# Designing an antibody against dihydroneopterin aldolase

The target is dihydroneopterin aldolase, a folate biosynthesis enzyme, here from Gammaproteobacteria. The site spans two helices, a neighbouring strand and the C-terminal tail.

Target sequence: MAEPRSYHCGSAKMAHDGTPGGEPVNNAGRITVSRLEIDTIVGAYARERKVLQTIYLDLDIDYDFGPPAASDDLTAAVDYHHLSNQLTRYIQDQQFELLETLTVSSSAFLLEHYPSIRGLTITVHKPSALGSAEQVSASFSQSAT

The binder is an antibody Fv, with heavy (HC) and light (LC) chains.

Starting design: VH: DVQLQESGPSLVKPSQTLSLTCSVTGDSISGRIWSWIRKFPGNRLEYMGYVLGEGFALYNPSLKSRISITRDTSKNQYYLDLNSVTTEDTATYYCANNPLEYWGQGTLVTVSA VL: DIVLTQSPATLSVTPGNSVSLSCRASQSVTEFLHWYQQKSHESPRLLIKYISELNSGIPSRFSGSGSGTDFTLSINSVETEDFGMYFCQQSFFFPKTFGGGTKLEIK

This is the structural model for those sequences.
Amino acid sequence: MAEPRSYHCGSAKMAHDGTPGGEPVNNAGRITVSRLEIDTIVGAYARERKVLQTIYLDLDIDYDFGPPAASDDLTAAVDYHHLSNQLTRYIQDQQFELLETLTVSSSAFLLEHYPSIRGLTITVHKPSALGSAEQVSASFSQSAT
Amino acid sequence: DVQLQESGPSLVKPSQTLSLTCSVTGDSISGRIWSWIRKFPGNRLEYMGYVLGEGFALYNPSLKSRISITRDTSKNQYYLDLNSVTTEDTATYYCANNPLEYWGQGTLVTVSA
Amino acid sequence: DIVLTQSPATLSVTPGNSVSLSCRASQSVTEFLHWYQQKSHESPRLLIKYISELNSGIPSRFSGSGSGTDFTLSINSVETEDFGMYFCQQSFFFPKTFGGGTKLEIK
Repeated sequence: MAEPRSYHCGSAKMAHDGTPGGEPVNNAGRITVSRLEIDTIVGAYARERKVLQTIYLDLDIDYDFGPPAASDDLTAAVDYHHLSNQLTRYIQDQQFELLETLTVSSSAFLLEHYPSIRGLTITVHKPSALGSAEQVSASFSQSAT
Repeated sequence: DVQLQESGPSLVKPSQTLSLTCSVTGDSISGRIWSWIRKFPGNRLEYMGYVLGEGFALYNPSLKSRISITRDTSKNQYYLDLNSVTTEDTATYYCANNPLEYWGQGTLVTVSA
Repeated sequence: DIVLTQSPATLSVTPGNSVSLSCRASQSVTEFLHWYQQKSHESPRLLIKYISELNSGIPSRFSGSGSGTDFTLSINSVETEDFGMYFCQQSFFFPKTFGGGTKLEIK
């Protein structure tokens, strides 16, 4: 029986966006965090400044899966648990008035502190507090090449 | 290997607009966050704001509507415009990436009559 | 804005001795506290990121500790090249803010 081959693929990369490629390319993968629930002060009206509201975030986090896939080591990956916890604290402590500011500032926060992120989409859903509408949503996408 | 270099005038008269350029080499400015910081006489550092690769910018409220940060990805440059300057705007101005790891050399801008 | 208060304002030390520099935040910045060195006529140099993570190329005599609102930069066996200004900086709240600095000078 032949011995197991030693690890030798330092260029085991998937094609961009998961497409099998003819040449080694950066692996572009996506982690999705769905319906991250955050209780926070948010909104511009006086009544909103004193009452917690529940908002929901959807995150699409694009980054190179090559290193974490090769090593199976969290230190090579975007730690989505740590990321989600820090983002939650960030939003809760900022107490944003506008969804636009919340969404863009949250994107900048994640891109700064998780530098391996190559693309990021954040969608924020704010159910109406006293609504003629079921919810208001804001979405922002940024590619970090 | 990212390098940043500020350029622009070293002397600006009160009420004019201070305009600076940051030239970035060794990486594309697209998809990254790029900052302006200034250091006043007396060693006080102030974060002025940033621009995202999509062109969105966020500014320190202390500068209100006087500040504009823009970028030109084809030139790999980003810019600071600070309107209606006074002598209190005399400082050394730095461009930097986010998370403020790579800084330009800094350029002293003096505002005087 | 988050105020970062550094103490002492000036610290005189003989090379070879060790020092600690303090930074206190007006409210918790969680782990998003960083340390910079700036020498005369130079740009700031990132030393420590996220409380205790040594930036690439920084000598191991530098270390950081603390949590929440109280942070310390330590320099073991200060060398003559270490003299200059030291700033803490928080990146949890916008705008980012810097401390007032500690001047490390030769005794």

Numbering runs sequentially along each chain, not by an antibody scheme. All structures and binding effects here are model predictions, and experiments might show something different. Each variant is built on, and compared with, the parent sequence, meaning the best design so far.

## Around target Glu112 and His113

What follows from HC Phe56→Tyr + LC Phe32→Leu?

Prediction: Binding is predicted to be much weaker, and no reliable pose emerges. In the parent, HC Phe56 only grazes target Val104, whereas LC Phe32, in CDR-L1, lies against target Gln86, Phe109 and His113. Leucine may fill that space between the helices poorly, though either substitution could be responsible.

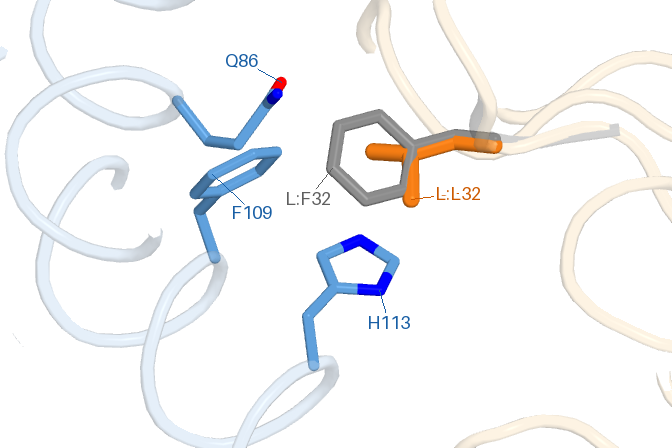
LC Phe32→Leu is laid onto the parent's pose near target Gln86, Phe109 and His113, with the old side chain gray, the new one orange and target residues blue. Each close-up shows one of several predicted models, with close polar atoms joined by dashes; only those that persist from model to model count as bonds in the text.

How does HC Gly31→Thr + HC Pro99→His + LC Lys96→Phe fare?

Prediction: The modelled affinity falls. HC Thr31 reaches target Arg118, and HC His99 hydrogen-bonds to target Glu112, which proline merely rested against. However, LC Lys96 in CDR-L3 loses its salt bridge with that glutamate, and phenylalanine offers no compensating charge. The lost pairing plausibly outweighs the gains.

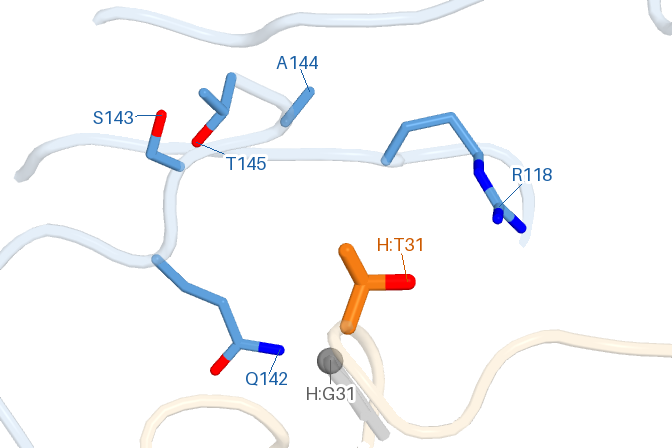
HC Gly31→Thr is shown with target Arg118 and Gln142 through Thr145.

What does HC Leu52→Pro + LC Tyr50→Trp do?

Prediction: Computed affinity falls steeply, with no dependable pose. The parent's HC Leu52 sits against target Phe140, while LC Tyr50 both contacts and hydrogen-bonds to target His113. Proline could distort CDR-H2, and tryptophan is bulkier than tyrosine and lacks its hydroxyl.

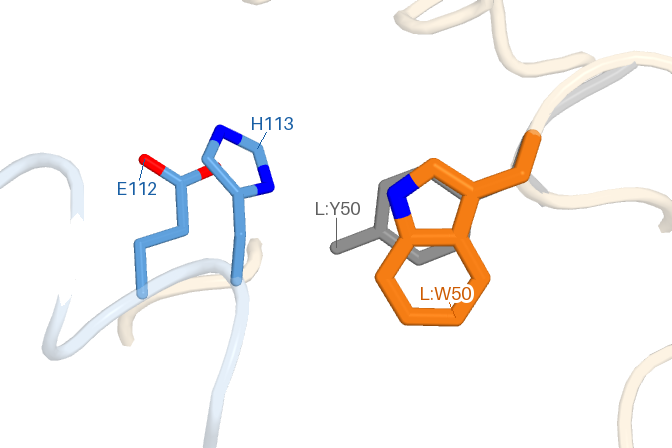
LC Tyr50→Trp is overlaid on the parent's pose beside target Glu112 and His113.

What happens with LC Tyr50→Phe alone?

Prediction: Predicted binding is far weaker, and the model cannot place the antibody with confidence. This substitution keeps the ring in CDR-L2 and removes only the hydroxyl. The hydrogen bond to target His113 therefore seems important, and tryptophan may have lacked it too.

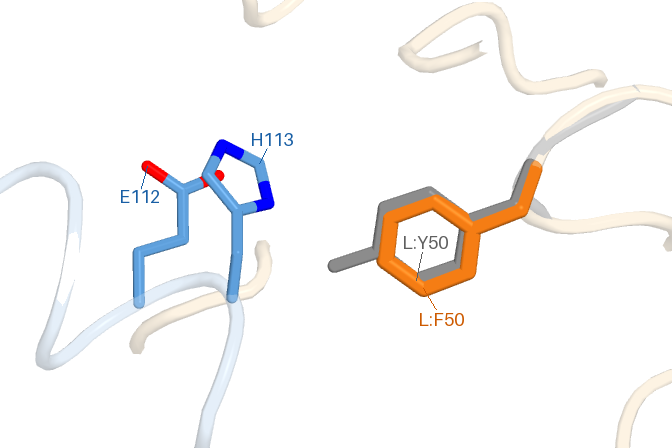
LC Tyr50→Phe is overlaid on the parent's pose next to target Glu112 and His113.

## The flanks, from the target's tail to Asp93

Where does HC Gly31→Leu + HC Asn98→Gln lead?

Prediction: Predicted affinity rises, and this variant becomes the parent sequence. In CDR-H1, glycine only skimmed target Gln142, Ser143 and Ala144, whereas leucine lies against them and target Arg118. In CDR-H3, the longer Gln98 keeps asparagine's hydrogen bond and close contact with target Glu112. Added contact area may offset lost LC hydrogen bonds to target His82 and His113, but neither substitution is tested alone.

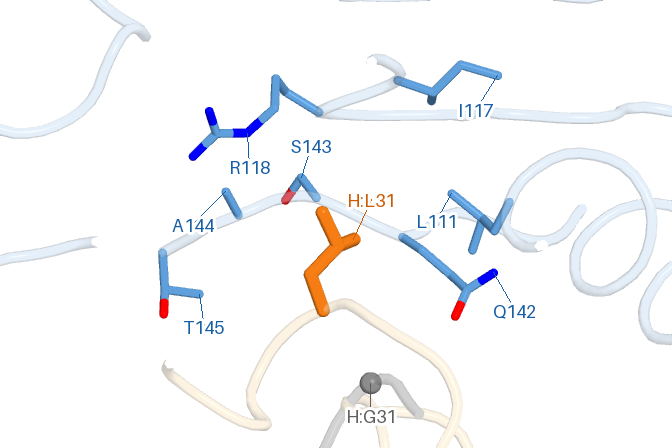
HC Gly31→Leu appears with target Leu111, Arg118 and Gln142 through Thr145.

What is the effect of LC Phe93→Leu?

Prediction: Modelled binding is stronger, so the substitution is carried forward. In CDR-L3, phenylalanine touched target Asp93 and Gln94, while leucine touches Tyr90 and Asp93. The smaller, branched side chain may fit better against this helix. Nearby, LC Thr30 gains a hydrogen bond to target Gln86, and LC Glu31 recovers its bond to target His82.

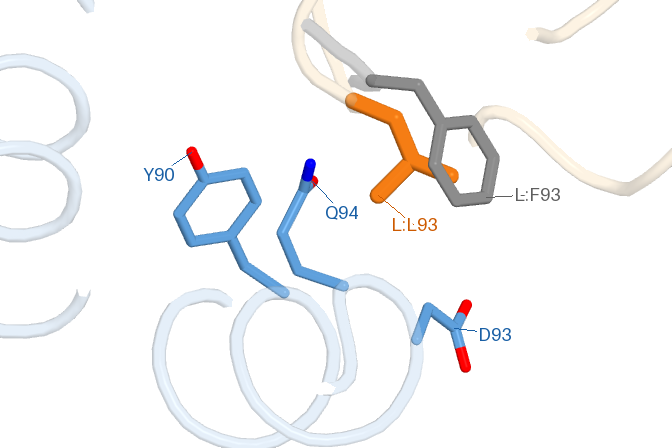
LC Phe93→Leu is shown with target Tyr90, Asp93 and Gln94.

How does HC Tyr50→Met + HC Glu54→Ser + LC Leu93→Phe compare?

Prediction: The computed affinity falls sharply. HC Met50 keeps tyrosine's contact with target Ala108. HC Ser54 hydrogen-bonds to target Gln142, replacing glutamate's bond to the Ser143 backbone. LC Phe93 gives up target Tyr90, undoing the previous improvement, and HC Arg32 comes close to the like-charged target Arg118. Several of these changes may contribute.

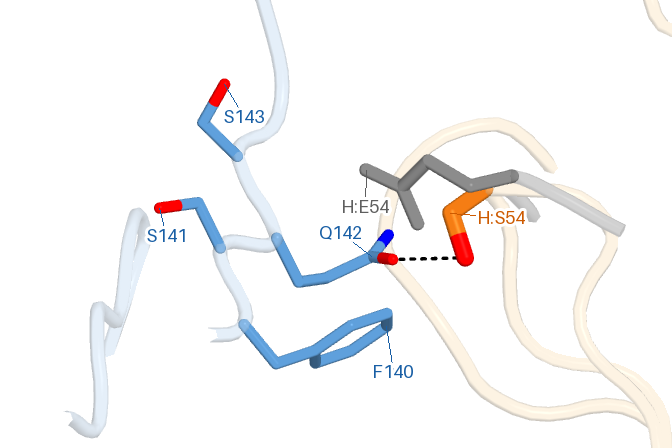
HC Glu54→Ser is shown along target Phe140 through Ser143.

What comes of HC Ser30→Asn + LC Thr30→Arg + LC Phe92→Leu?

Prediction: Binding is expected to be weaker. HC Asn30 adds a hydrogen bond to the backbone of target Ala144. LC Arg30 forms a salt bridge with target Asp93, but loses threonine's bond to Gln86 and sits near the positive Arg89. LC Leu92 keeps target Asp93 and gains a backbone bond to Gln94, yet abandons Arg89, Tyr90 and Phe109. Repulsion and the loss of a broad aromatic surface are both likely costs.

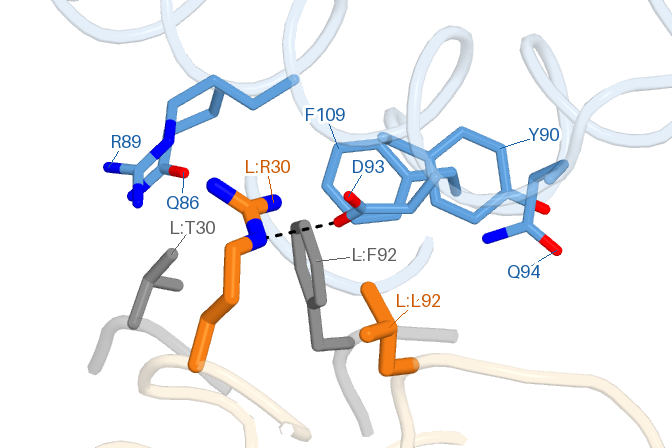
LC Phe92→Leu and LC Thr30→Arg are drawn with target Gln86, Arg89, Tyr90, Asp93 and Phe109.

## The helix from target Gln86 to Gln94

What does LC Phe32→Asn do by itself?

Prediction: Predicted affinity falls a long way, and no trustworthy pose remains. A small polar amide replaces the ring that spanned target Gln86, Phe109 and His113. Together with the earlier leucine variant, this suggests that the position needs a large, flat side chain.

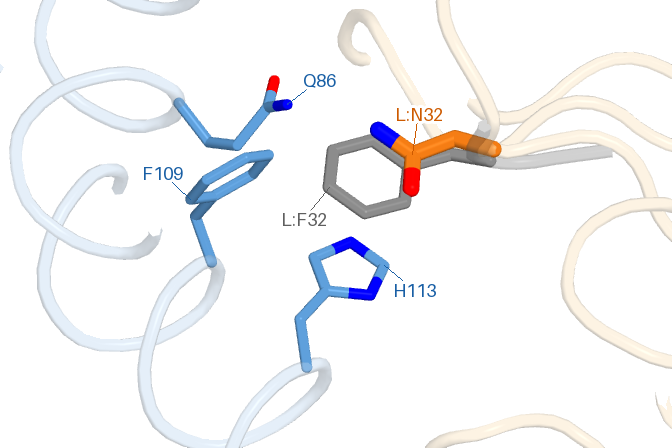
LC Phe32→Asn is placed on the parent's pose among target Gln86, Phe109 and His113.

What results from HC Tyr102→Gly + LC Leu93→Arg?

Prediction: Modelled binding is much weaker. LC Arg93 gains a salt bridge with target Asp93 but loses leucine's contact with Tyr90. HC position 102 has no lasting target contact in either form, yet HC Gln98 loses its hydrogen bond to target Glu112 and HC Pro99 loses its packing there. Glycine may loosen CDR-H3, an indirect effect that cannot be separated from arginine's.

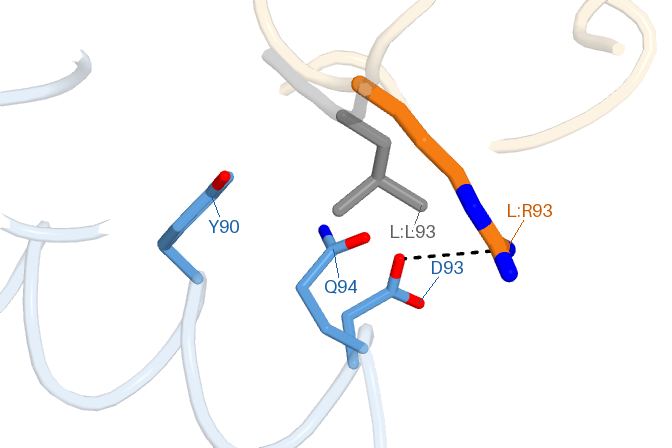
LC Leu93→Arg is drawn beside target Tyr90, Asp93 and Gln94.

How does LC Thr30→Ser fare?

Prediction: The expected affinity is about level, and the parent is retained. Serine keeps the hydrogen bond to target Gln86 and replaces packing against Arg89 with a hydrogen bond, while LC Glu31 loses its bond to Gln86. Either small hydroxyl side chain appears to suit this polar patch.

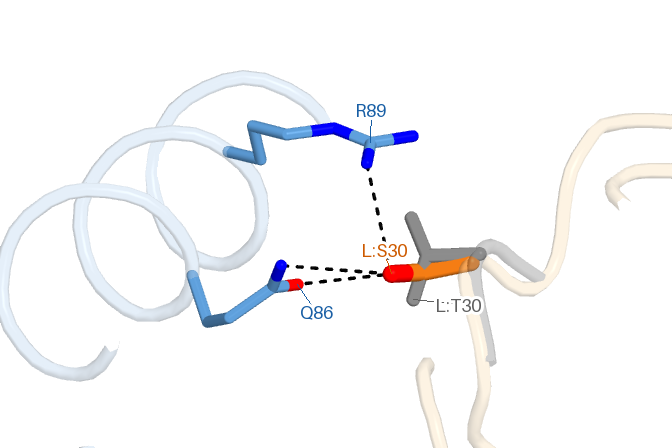
LC Thr30→Ser is shown with target Gln86 and Arg89.

What about HC Glu54→Leu + LC Leu93→Met?

Prediction: Computed binding is far weaker. HC Leu54 still touches target Gln142, but its nonpolar side chain cannot make glutamate's hydrogen bond to the Ser143 backbone. The unbranched LC Met93 contacts target Asp93 and Gln94 and misses Tyr90. Either loss could matter.

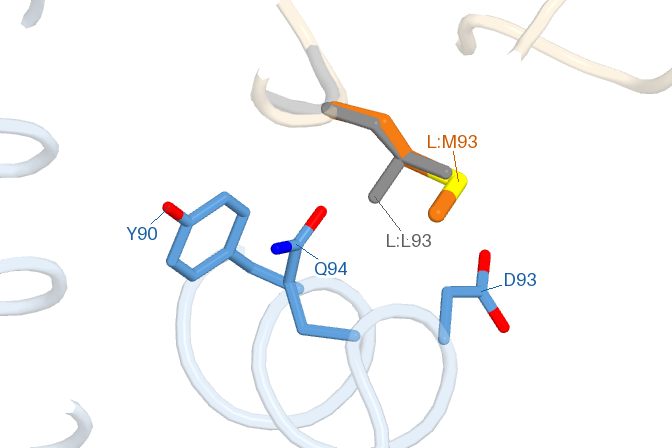
LC Leu93→Met appears with target Tyr90, Asp93 and Gln94.

## The heavy chain across helix, strand and tail

What happens with HC Leu31→Gly + HC Tyr50→Leu + HC Leu52→Phe?

Prediction: The predicted affinity rises, making this the new parent sequence. HC Phe52 keeps leucine's contacts with target Phe140 and Gln142 and extends to Val104 and Ala108, bridging strand and helix. HC Leu50 largely withdraws from Ala108, perhaps making room for that ring. HC Gly31 trades packing on the target's tail for a backbone-to-backbone hydrogen bond with Thr145. HC Arg32 also bonds to that backbone, and HC Leu58 meets target Val104 and Ser105. The gain belongs to the combination, and it comes despite some lost CDR-H3 contact with target Glu112.

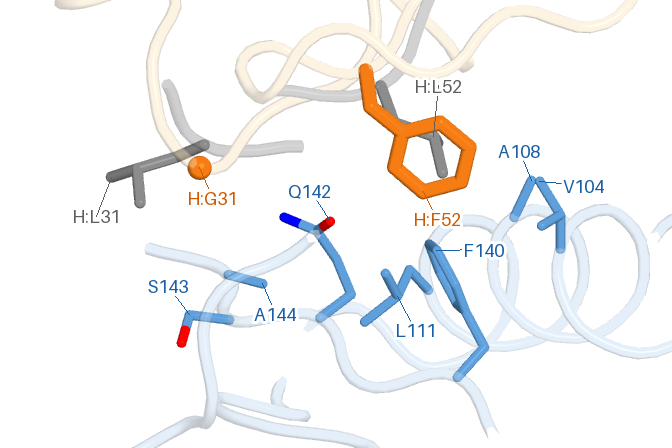
HC Leu52→Phe and HC Leu31→Gly are shown with target Val104, Ala108, Phe140, Gln142 and Ala144.

Where does HC Glu54→Val + LC Leu93→Tyr lead?

Prediction: Modelled affinity falls steeply, and the pose shifts. HC Val54 touches target Gln142 but can hydrogen-bond to it only through its own backbone. LC Tyr93 keeps target Gln94 while losing Tyr90 and Asp93. The HC bonds to target Thr145 disappear, and HC Arg32 moves next to the like-charged target Arg118. Either substitution might trigger the shift.

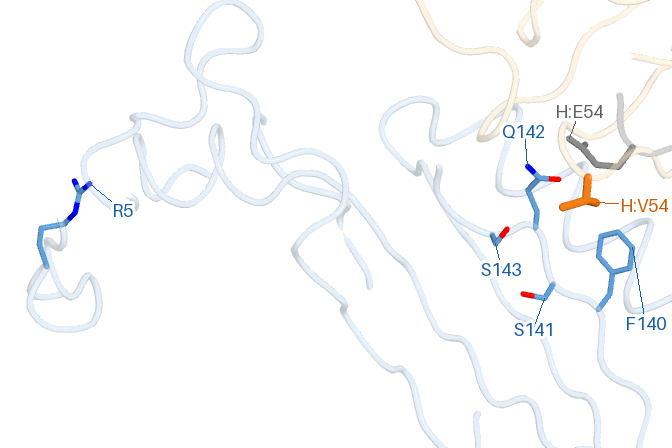
HC Glu54→Val is drawn with target Arg5 and Phe140 through Ser143.

What is the effect of HC Arg32→Asn?

Prediction: Predicted binding is essentially unchanged, so the parent stays. Arginine hydrogen-bonds to the backbone of target Thr145, and asparagine also finds a bond to that residue. A positive charge seems unnecessary here.

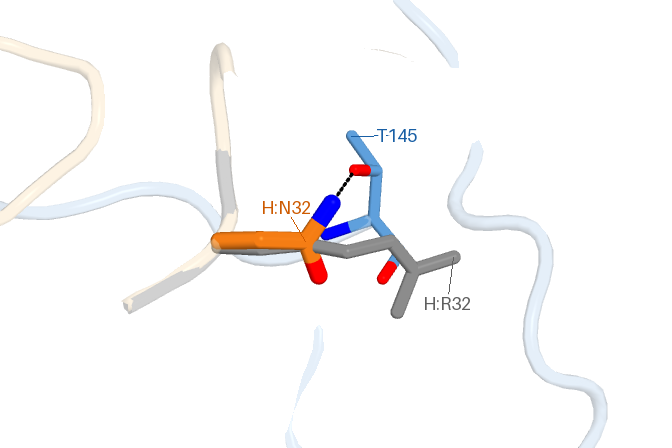
HC Arg32→Asn is shown near target Thr145, with the parent laid onto the variant's pose.

How does HC Pro99→Thr compare?

Prediction: Computed affinity holds roughly steady, and the substitution is not kept. Proline and threonine each only brush target Glu112, so little seems to be at stake. HC Gln98 loses a bond to that residue's backbone without evident cost.

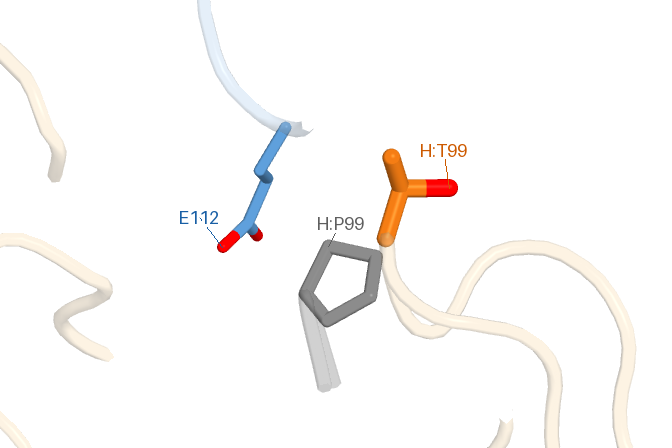
HC Pro99→Thr is shown beside target Glu112.

What follows from HC Phe52→Ser + HC Pro99→His + LC Lys96→Asn?

Prediction: Binding is predicted to be much weaker. HC Ser52 retains only a faint contact with target Gln142, leaving the hydrophobic patch that phenylalanine covered. LC Asn96 loses the salt bridge with target Glu112. As before, HC His99 bonds to that glutamate's backbone, which apparently cannot make up for the accompanying losses.

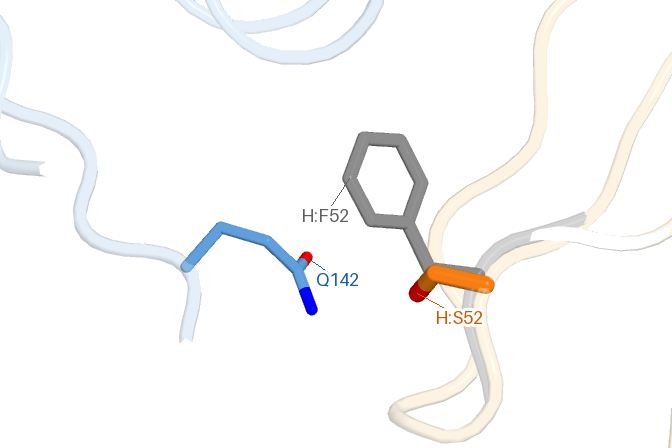
HC Phe52→Ser is shown near target Gln142, with the parent laid onto the variant's pose.

## The whole interface

The best design overall carries HC Tyr50→Leu + HC Leu52→Phe + HC Asn98→Gln + LC Phe93→Leu, with HC position 31 back at glycine. Its predicted binding is far stronger than that of the start, and its interface is modelled with confidence.

Final design: VH: DVQLQESGPSLVKPSQTLSLTCSVTGDSISGRIWSWIRKFPGNRLEYMGLVFGEGFALYNPSLKSRISITRDTSKNQYYLDLNSVTTEDTATYYCANQPLEYWGQGTLVTVSA VL: DIVLTQSPATLSVTPGNSVSLSCRASQSVTEFLHWYQQKSHESPRLLIKYISELNSGIPSRFSGSGSGTDFTLSINSVETEDFGMYFCQQSFLFPKTFGGGTKLEIK

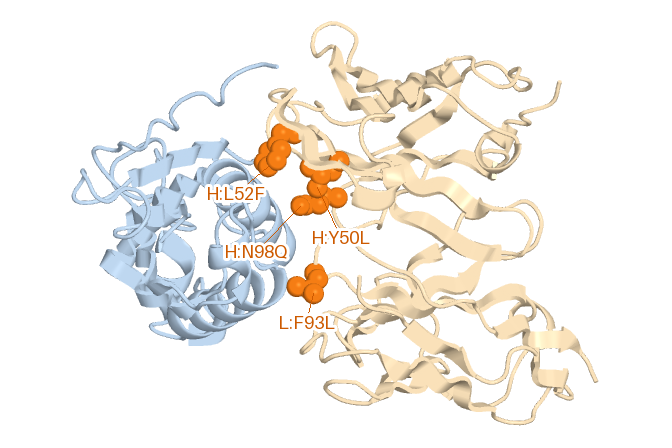
The final complex shows the target in pale blue and the binder in pale orange, with side chains that differ from the start as orange spheres.

The predictions favor a light chain that holds both helices with closely fitted side chains. Single substitutions give the clearest evidence: a phenylalanine ring at LC 32 against target Gln86, Phe109 and His113, a tyrosine hydroxyl at LC 50 for His113, and leucine at LC 93, where it reaches target Tyr90. Combined variants also support phenylalanine at LC 92 and a positive lysine at LC 96 opposite target Glu112.

On the heavy chain, the predictions favor phenylalanine at 52, alongside leucine at 50, to cover target Val104, Ala108 and Phe140. The best design also places HC Gln98 against target Glu112 and HC Glu54 against Gln142. Glutamate is the cautious choice at HC 54, although every replacement came with a change at LC 93. There is some freedom at LC 30, HC 32 and HC 99, which accept serine, asparagine and threonine respectively.

The predictions argue against shrinking the central aromatic residues, removing the LC Tyr50 hydroxyl or leaving target Glu112 without its charged partner. They also suggest caution about placing arginine near target Arg89 or Arg118, and about giving up snug packing to gain a new salt bridge.